# Side-chain swaps in a minibinder for parafibromin

The target is parafibromin from Neoptera.

Target sequence: SFLLYFLGLKNAPLNKRVISQNIHKRTSRTPIIIIPAATTSLITMINVKDILQDLKFVSNEEKKKEGFTRDNEVLIQRKKSNMTVPYRVIDNPQKLTQQDWSRVVAVFVMGPAWQFKGWPWDGNPVEIFSKICAFHLRFNEMKLDNNVGKWSVTLLNLSQTKRHLDRAVLMTFWETLDKYMLKNKPDLRF

Starting minibinder: MKEFTPELQLAATEAQQEAVHDINMAVLNEDPDALERAVREGRKYFTDEELAVIAEYFEREYFA

Folding the sequences together gives this model.
Amino acid sequence: SFLLYFLGLKNAPLNKRVISQNIHKRTSRTPIIIIPAATTSLITMINVKDILQDLKFVSNEEKKKEGFTRDNEVLIQRKKSNMTVPYRVIDNPQKLTQQDWSRVVAVFVMGPAWQFKGWPWDGNPVEIFSKICAFHLRFNEMKLDNNVGKWSVTLLNLSQTKRHLDRAVLMTFWETLDKYMLKNKPDLRF
Amino acid sequence: MKEFTPELQLAATEAQQEAVHDINMAVLNEDPDALERAVREGRKYFTDEELAVIAEYFEREYFA
């Protein structure tokens, strides 16, 4: 496997990796939403469209069983009464430029502070959340992460026994984000 | 060899979780130097066989 070559356990030539240019296809004004790349997150690149565009929670595992695979970015078309507004979703912010970071409007937090390692502002959650609208998706039957409880984060609380309420809970994401962007991001179309 | 699963990640110490995260990001970024550093640090917590399983899991997630 690739790992054996990196560990030096086998002699094999290094394979070229495909360098994706997909980040260069997005428009410079499209708002960016960052979600975790972690397997323990309820929201992933595989189900984010269902959750944020269609306002329906579908688990990552269910999506994989349907044959969906991860893309490097997902474009969400948010329907508003007069228009449809695109939002770009990524889970790997390492390649974002300083200009790109100005278009990041929302982040989904997992809980551990190491999620923000390598982010601007030295990865400091207080600084990050003062600049970017932060959200945490959870089932309220599960224990709340201690960091999330202390941070300025909007909780999107689903209930495993009240799934008919999912749409209203997920709509809170958009209501909160719209208020944040109106106040803090006047240069972005939303 | 132990199979990497999300349940294993949830049971791990915060230090182990961070080590797995560093491998995750190195694989996602296609950064062999970052992967080498993450694996070297990960040896504090995992055997080389476990590290291989972890990295292969993320390779399948992103590039299968």

Every structure here is computed rather than measured, as is every verdict on whether a swap strengthens, weakens or maintains binding.

## 1. L28Q and L51N

Swapping L28Q and L51N into the starting binder is predicted to be harmful. In the parent, meaning the best design so far, Leu28 in helix 2 rests against the target's Asn92, while Leu51 in helix 4 has no consistent target partner. With both made polar, the binder cannot be placed reliably. Losing hydrophobic surface could weaken the interface or the binder's own fold, and either swap could be responsible. The parent stays.

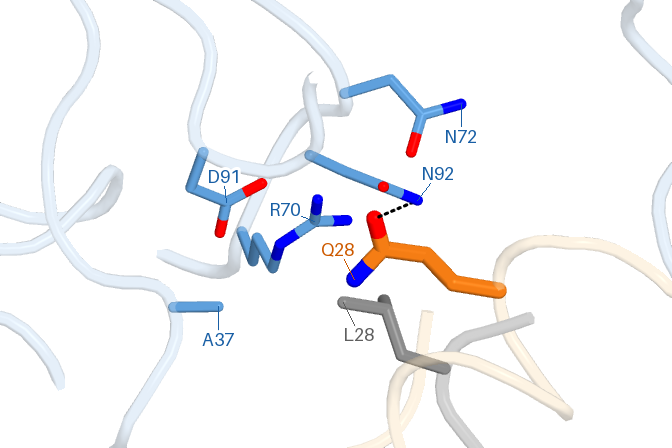
L28Q near the target's Asp91 and Asn92, with the old side chain in gray, the new one in orange and target residues in blue. Dashes in these pictures mark polar contacts in a single prediction; the text follows the consensus of the predictions, so the two can differ.

## 2. T13S

T13S is predicted to be harmless, leaving affinity about the same. This binder loop position makes no lasting target contact as threonine or serine, so removing a methyl group probably matters little. Elsewhere, the binder's Glu59 loses touch with the target's Phe2. The swap is not adopted.

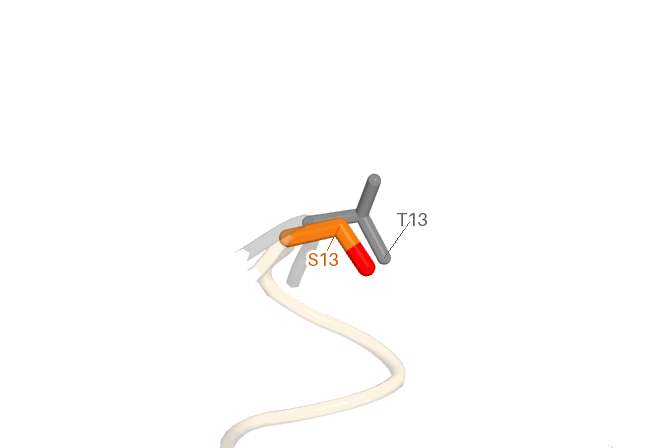
T13S, with no target residue close enough to be drawn.

## 3. H21F and Y62F

With H21F and Y62F, predicted affinity increases. In helix 2, His21 lies against the target's Trp114; Phe21 keeps that partner and adds Ala38 and Gln115. In helix 4, Phe62 gives up tyrosine's hydrogen bond to the backbone of the target's Ala37, but stays on Arg70 and reaches Thr39.

The binder also repositions, bringing its Phe58 onto Thr39 and its Glu59 off Phe2. Less polar rings plausibly suit these surfaces, though neither swap can be credited alone. This design becomes the parent.

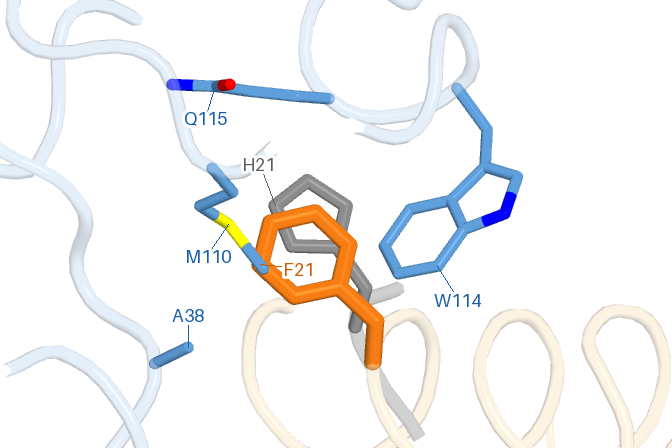
H21F beside the target's Ala38, Met110, Trp114 and Gln115.

## 4. F21L and E36L

The predicted effect of F21L with E36L is strongly negative. The parent's Phe21 contacts the target's Ala38, Trp114 and Gln115, whereas Glu36 in helix 3 has no regular partner. No dependable binding arrangement emerges after the swaps. Leucine is hydrophobic but lacks a flat ring to lay against tryptophan, which may matter, although removing the charge at 36 could also contribute. Both are discarded.

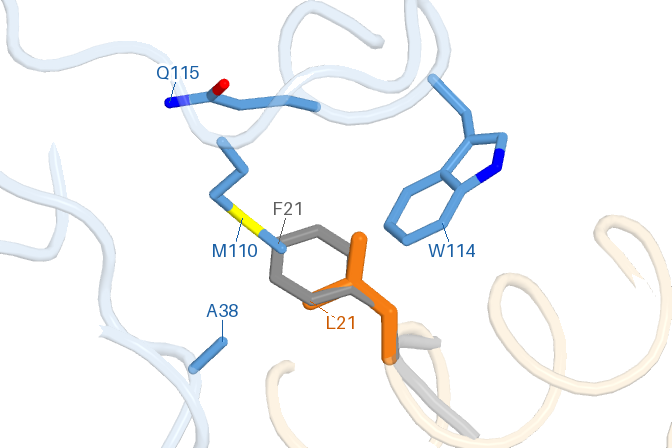
F21L overlaid on the parent's pose, near the target's Ala38, Met110, Trp114 and Gln115.

## 5. L51A

L51A on its own is predicted to be harmful. Unlike Leu51, the new alanine touches the target, at Phe6, but the whole binder has moved. Its Ile23 gains Phe6, Asn24 hydrogen-bonds to the Ala37 backbone, and Met25 trades Ala37 for Asn92. Meanwhile its Leu28 leaves Asn92 and Tyr57 loses a hydrogen bond to Thr39.

Leu51 may help hold the binder's shape, which would also fit design 1. New contacts need not mean a better interface, and the parent stands.

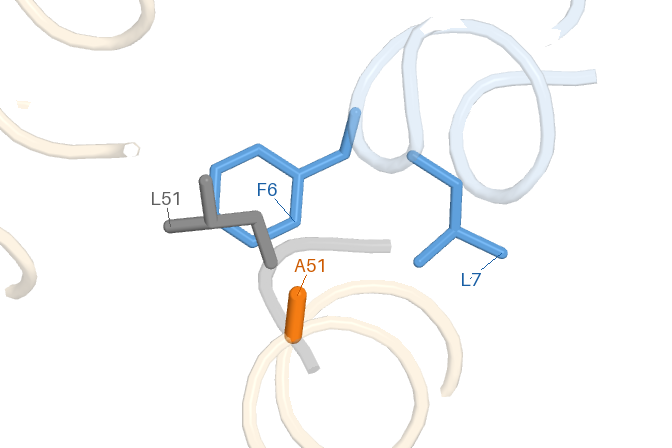
L51A near the target's Phe6 and Leu7, with the parent overlaid on the new pose.

## 6. E30T and Y57N

Predicted affinity decreases sharply with E30T and Y57N. In the parent, the loop residue Glu30 forms a salt bridge with the target's Arg17, and Tyr57 in helix 4 both lies against and hydrogen-bonds to Thr39. Threonine has no charge to offer, and asparagine lacks tyrosine's reach and ring. Either loss could explain why the modelled binder finds no clear position. Neither swap is kept.

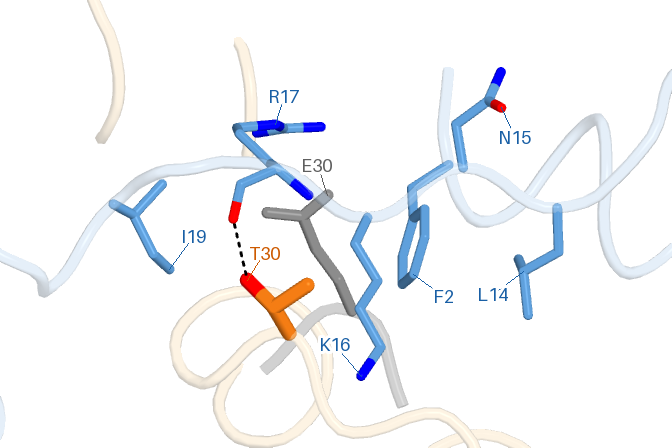
E30T near the target's Leu14, Lys16 and Arg17.

## 7. P6V and F21H

Together, P6V and F21H are predicted to be very harmful. Pro6 in helix 1 only grazes the target's Thr40, while Phe21 sits against Ala38, Trp114 and Gln115. The new complex is too uncertain for its contacts to be read. Restoring the more polar histidine may undo packing gained in design 3, but valine's share is unknown. The parent is unchanged.

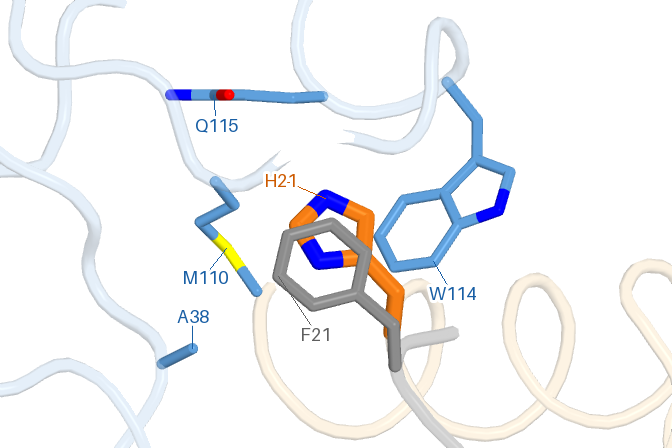
F21H beside the target's Ala38, Met110, Trp114 and Gln115.

## 8. E56Y

E56Y has a negative predicted effect. Neither side chain at this helix 4 position holds a target contact, yet the binder shifts. Its Pro6, Glu61 and Phe62 gain packing on the target's Thr40, Lys64 and Ala37, respectively. In exchange, its Met25 leaves Ala37, Phe58 leaves Thr39, and Tyr57 loses its hydrogen bond to Thr39. The loosened hold on Thr39 may be the cost, though the contacts do not show what prompts the move. Glu56 stays.

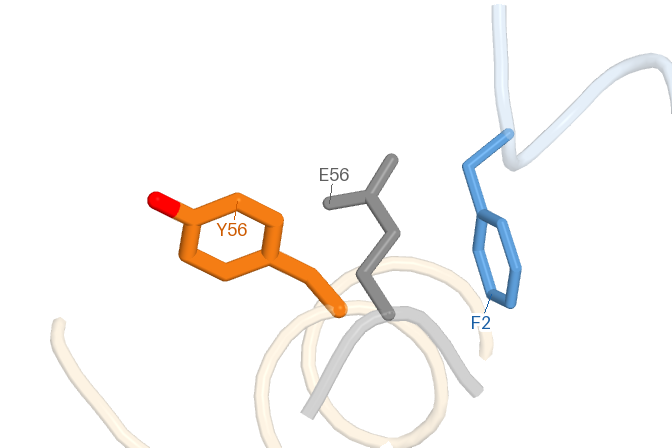
E56Y near the target's Phe2, with the parent overlaid on the new pose.

## 9. E56P

With E56P, predicted affinity decreases steeply. Glu56 has no stable target contact to lose, but the proline design cannot be positioned with any certainty. Proline lacks the backbone hydrogen that helical bonding needs, so it probably distorts helix 4, which carries Tyr57, Phe58 and Phe62 to the target. The swap is dropped.

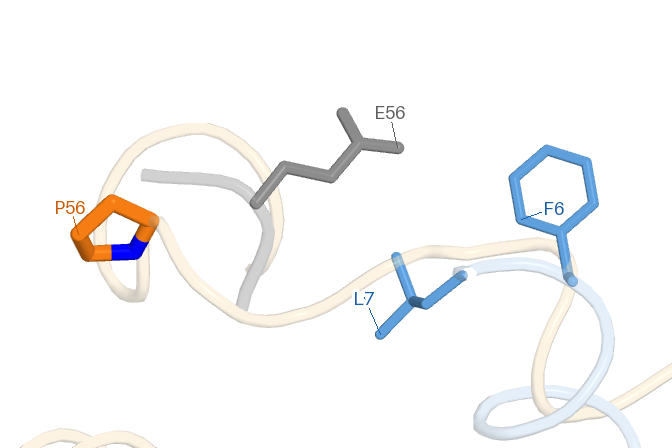
E56P overlaid on the parent's pose, near the target's Phe6 and Leu7.

## 10. E59H

E59H is predicted to be helpful. In this parent, Glu59 in helix 4 has no persistent partner, and the histidine just brushes the target's Phe6. A largely neutral ring may be a better neighbor for that hydrophobic residue than a carboxylate, though so light a touch hardly explains the gain. His59 is carried forward into the new parent.

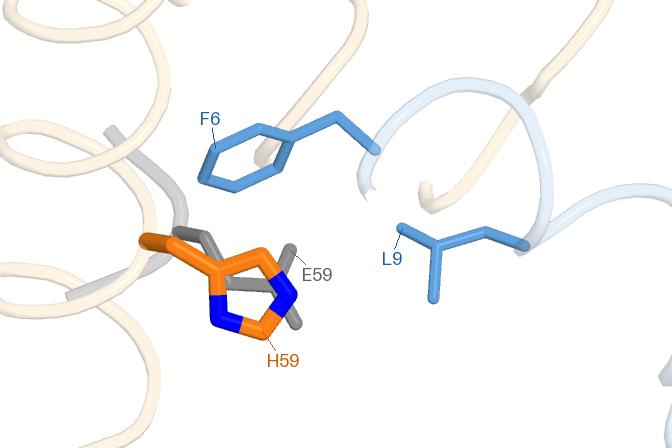
E59H near the target's Phe6 and Leu9.

## 11. E56R

Predicted affinity decreases with E56R. In the current parent, Glu56 lies against the target's Phe2, a contact arginine does not maintain. The binder shifts: its Glu7 reaches the target's Thr40, but its Gln9 and Leu10 come off that residue, and Phe21 leaves Ala38. A swap in helix 4 thus alters contacts as far away as helix 1. It is not retained.

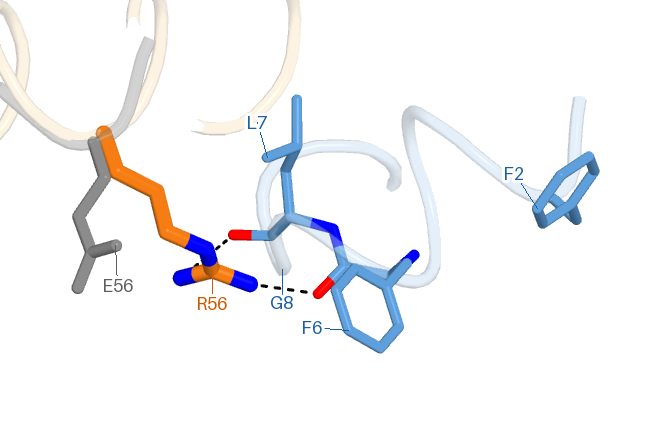
E56R near the target's Phe2, Phe6 and Leu7.

## 12. E56K

The predicted effect of E56K is negative. Lysine also loses the contact with the target's Phe2, this time with no other evident rearrangement. That contact cannot be the whole story, since tyrosine and proline fare poorly against a parent that lacks it. All four replacements remove a negative charge, so glutamate may stabilize the binder or complement a target rich in lysine and arginine. The parent keeps Glu56.

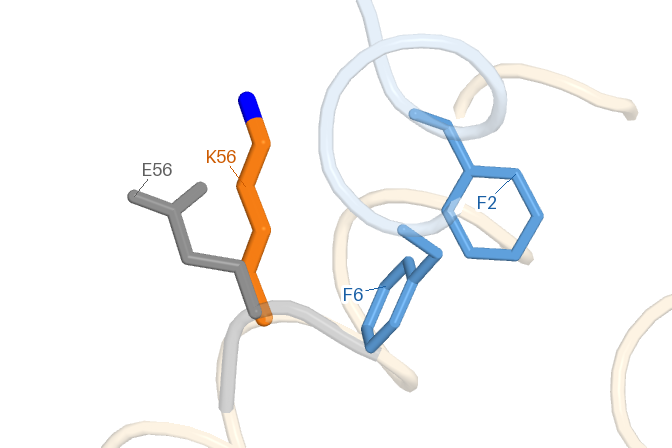
E56K near the target's Phe2 and Phe6.

## 13. L28D and E61Q

The pair L28D and E61Q is predicted to be severely harmful. The parent's Leu28 contacts the target's Asn92, and its Glu61 in helix 4 lies on Thr39 while forming a salt bridge with Lys64. The altered binder has no convincing placement. Aspartate brings a charge near the target's Asp91, and glutamine cannot form the salt bridge. As in design 1, losing leucine's nonpolar surface is a suspect, but is not tested alone. Both swaps are set aside.

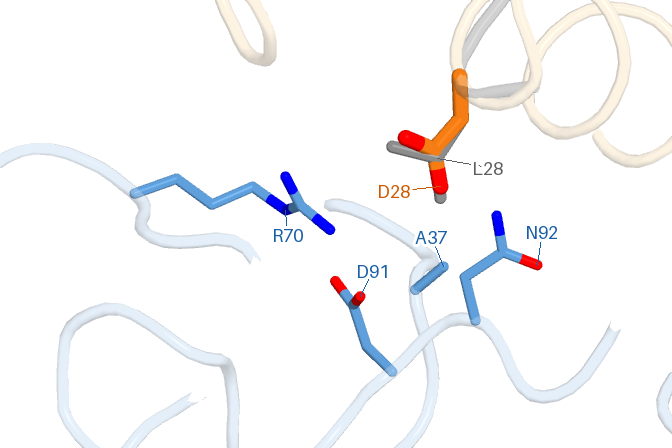
L28D overlaid on the parent's pose, near the target's Arg70, Asp91 and Asn92.

## 14. Q9M, L10A and L35G

Combining Q9M, L10A and L35G is predicted to be harmful. Gln9 and Leu10 in helix 1 both contact the target's Thr40, and neither replacement does. In helix 3, Leu35 rests on the target's Phe6, whereas glycine only skims Phe2 and Phe6 and may also loosen the helix.

The binder's Pro6, Ala26 and Val27 pick up Thr40, Phe6 and Tyr5, respectively, while its Phe21 leaves Ala38. These gains apparently fail to cover the losses, so the parent remains.

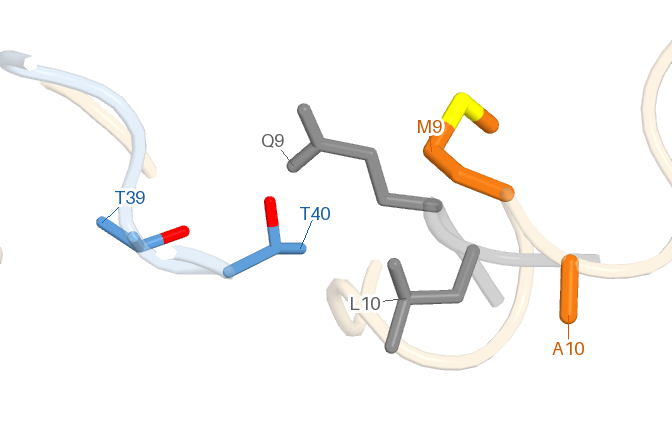
Q9M and L10A beside the target's Thr39 and Thr40.

## 15. T13S, Q17K and N29G

T13S, Q17K and N29G have a positive predicted effect. Ser13 stays clear of the target, as in design 2. In helix 2, Lys17 lies against the target's Trp114 as glutamine does, and its charge may suit the aromatic face. Gly29 gives up asparagine's hydrogen bonds to the target's Asn92 and Gln94, only lightly touching Asn92 and Lys95.

Elsewhere, the binder's Leu28 gains Asp91 and Leu35 gains Leu7, while Phe21 loses Ala38. Glycine may let the end of helix 2 settle closer, but no swap is isolated as the cause. All three enter the parent.

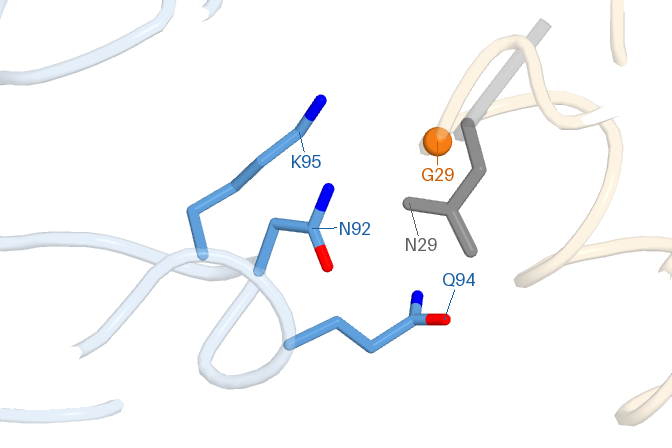
N29G beside the target's Asn92, Gln94 and Lys95.

## 16. P6I and A12M

Predicted affinity increases with P6I and A12M. Where Pro6 scarcely reaches the target's Thr40, isoleucine packs against both Thr39 and Thr40, plausibly using their methyl groups. The binder's loop position 12 remains without a steady partner, and its Met25 leaves Ala37. The contacts point toward Ile6, though Met12 could act indirectly, and the similar valine in design 7, paired with F21H, offers no confirmation. Both swaps are adopted.

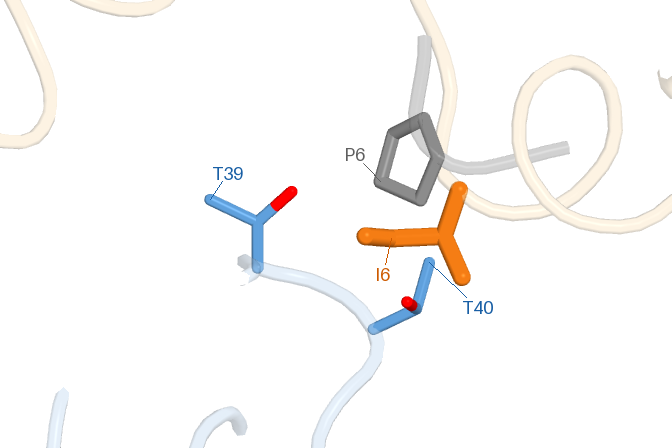
P6I beside the target's Thr39 and Thr40.

## 17. F21L and A55L

F21L with A55L is predicted to be highly harmful. Phe21 now spans the target's Met110 and Trp114, and leucine keeps only Trp114. Ala55 in helix 4 fits against the target's Phe6, but the bulkier leucine loses that contact, perhaps for lack of room.

The binder's Met25 regains Ala37, yet backbone hydrogen bonds from Met25 to Gln94 and Gly29 to Lys95 disappear, along with Leu28's contact with Asp91. Either swap could be unseating helix 2, and neither is kept.

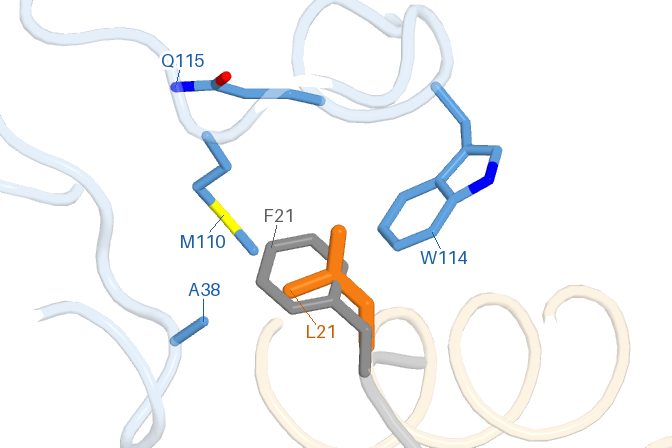
F21L beside the target's Ala38, Met110, Trp114 and Gln115.

## What the predictions favor

Design 16 is the best overall, with a confidently modelled interface and much higher predicted affinity than the start. It carries P6I, A12M, T13S, Q17K, H21F, N29G, E59H and Y62F.

Final sequence: MKEFTIELQLAMSEAQKEAVFDINMAVLGEDPDALERAVREGRKYFTDEELAVIAEYFHREFFA

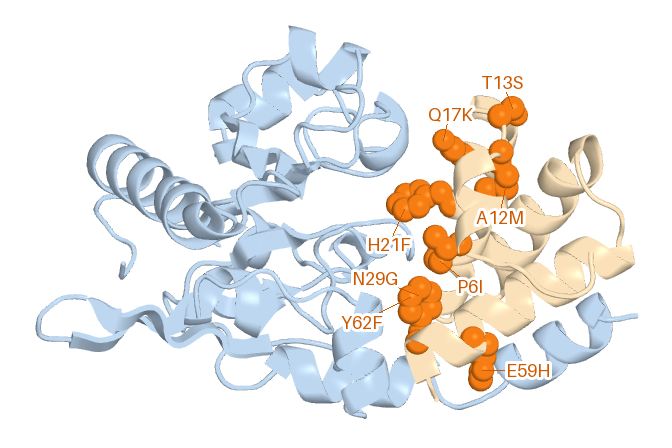
The whole final complex, with the target in pale blue, the binder in pale orange and side chains that differ from the start as orange spheres.

Around the target's Trp114 and Met110, the predictions favor an aromatic, nonpolar side chain at binder position 21. Every design that replaces Phe21 fares far worse, though always alongside another swap. The binder's Lys17 and Glu18 also contact Trp114, while Glu18 and Asp22 pair with the target's Lys117.

The target's Thr39 and Thr40 appear to want packing supplemented by hydrogen bonds, supplied by the binder's Ile6, Gln9, Leu10, Tyr57 and Phe58. Nearby, its acidic Glu61 pairs with Lys64, and its Phe62 rests on Arg70.

Along the target's Asp91 to Lys95, the favored arrangement is a hydrophobic Leu28 with backbone hydrogen bonds from Met25 and Gly29. The target's Phe2, Leu3 and Phe6 meet compact nonpolar side chains in the binder's Ala52, Val39 and Ala55.

The predictions argue against polar residues at 28, bulk at 55, and stripping side chains that contact Thr39 and Thr40, although that evidence comes from combined swaps. Single swaps give clearer guidance: prefer histidine to glutamate at 59, avoid proline within helix 4, and keep Leu51 and Glu56, even though neither is a main contact in the final interface.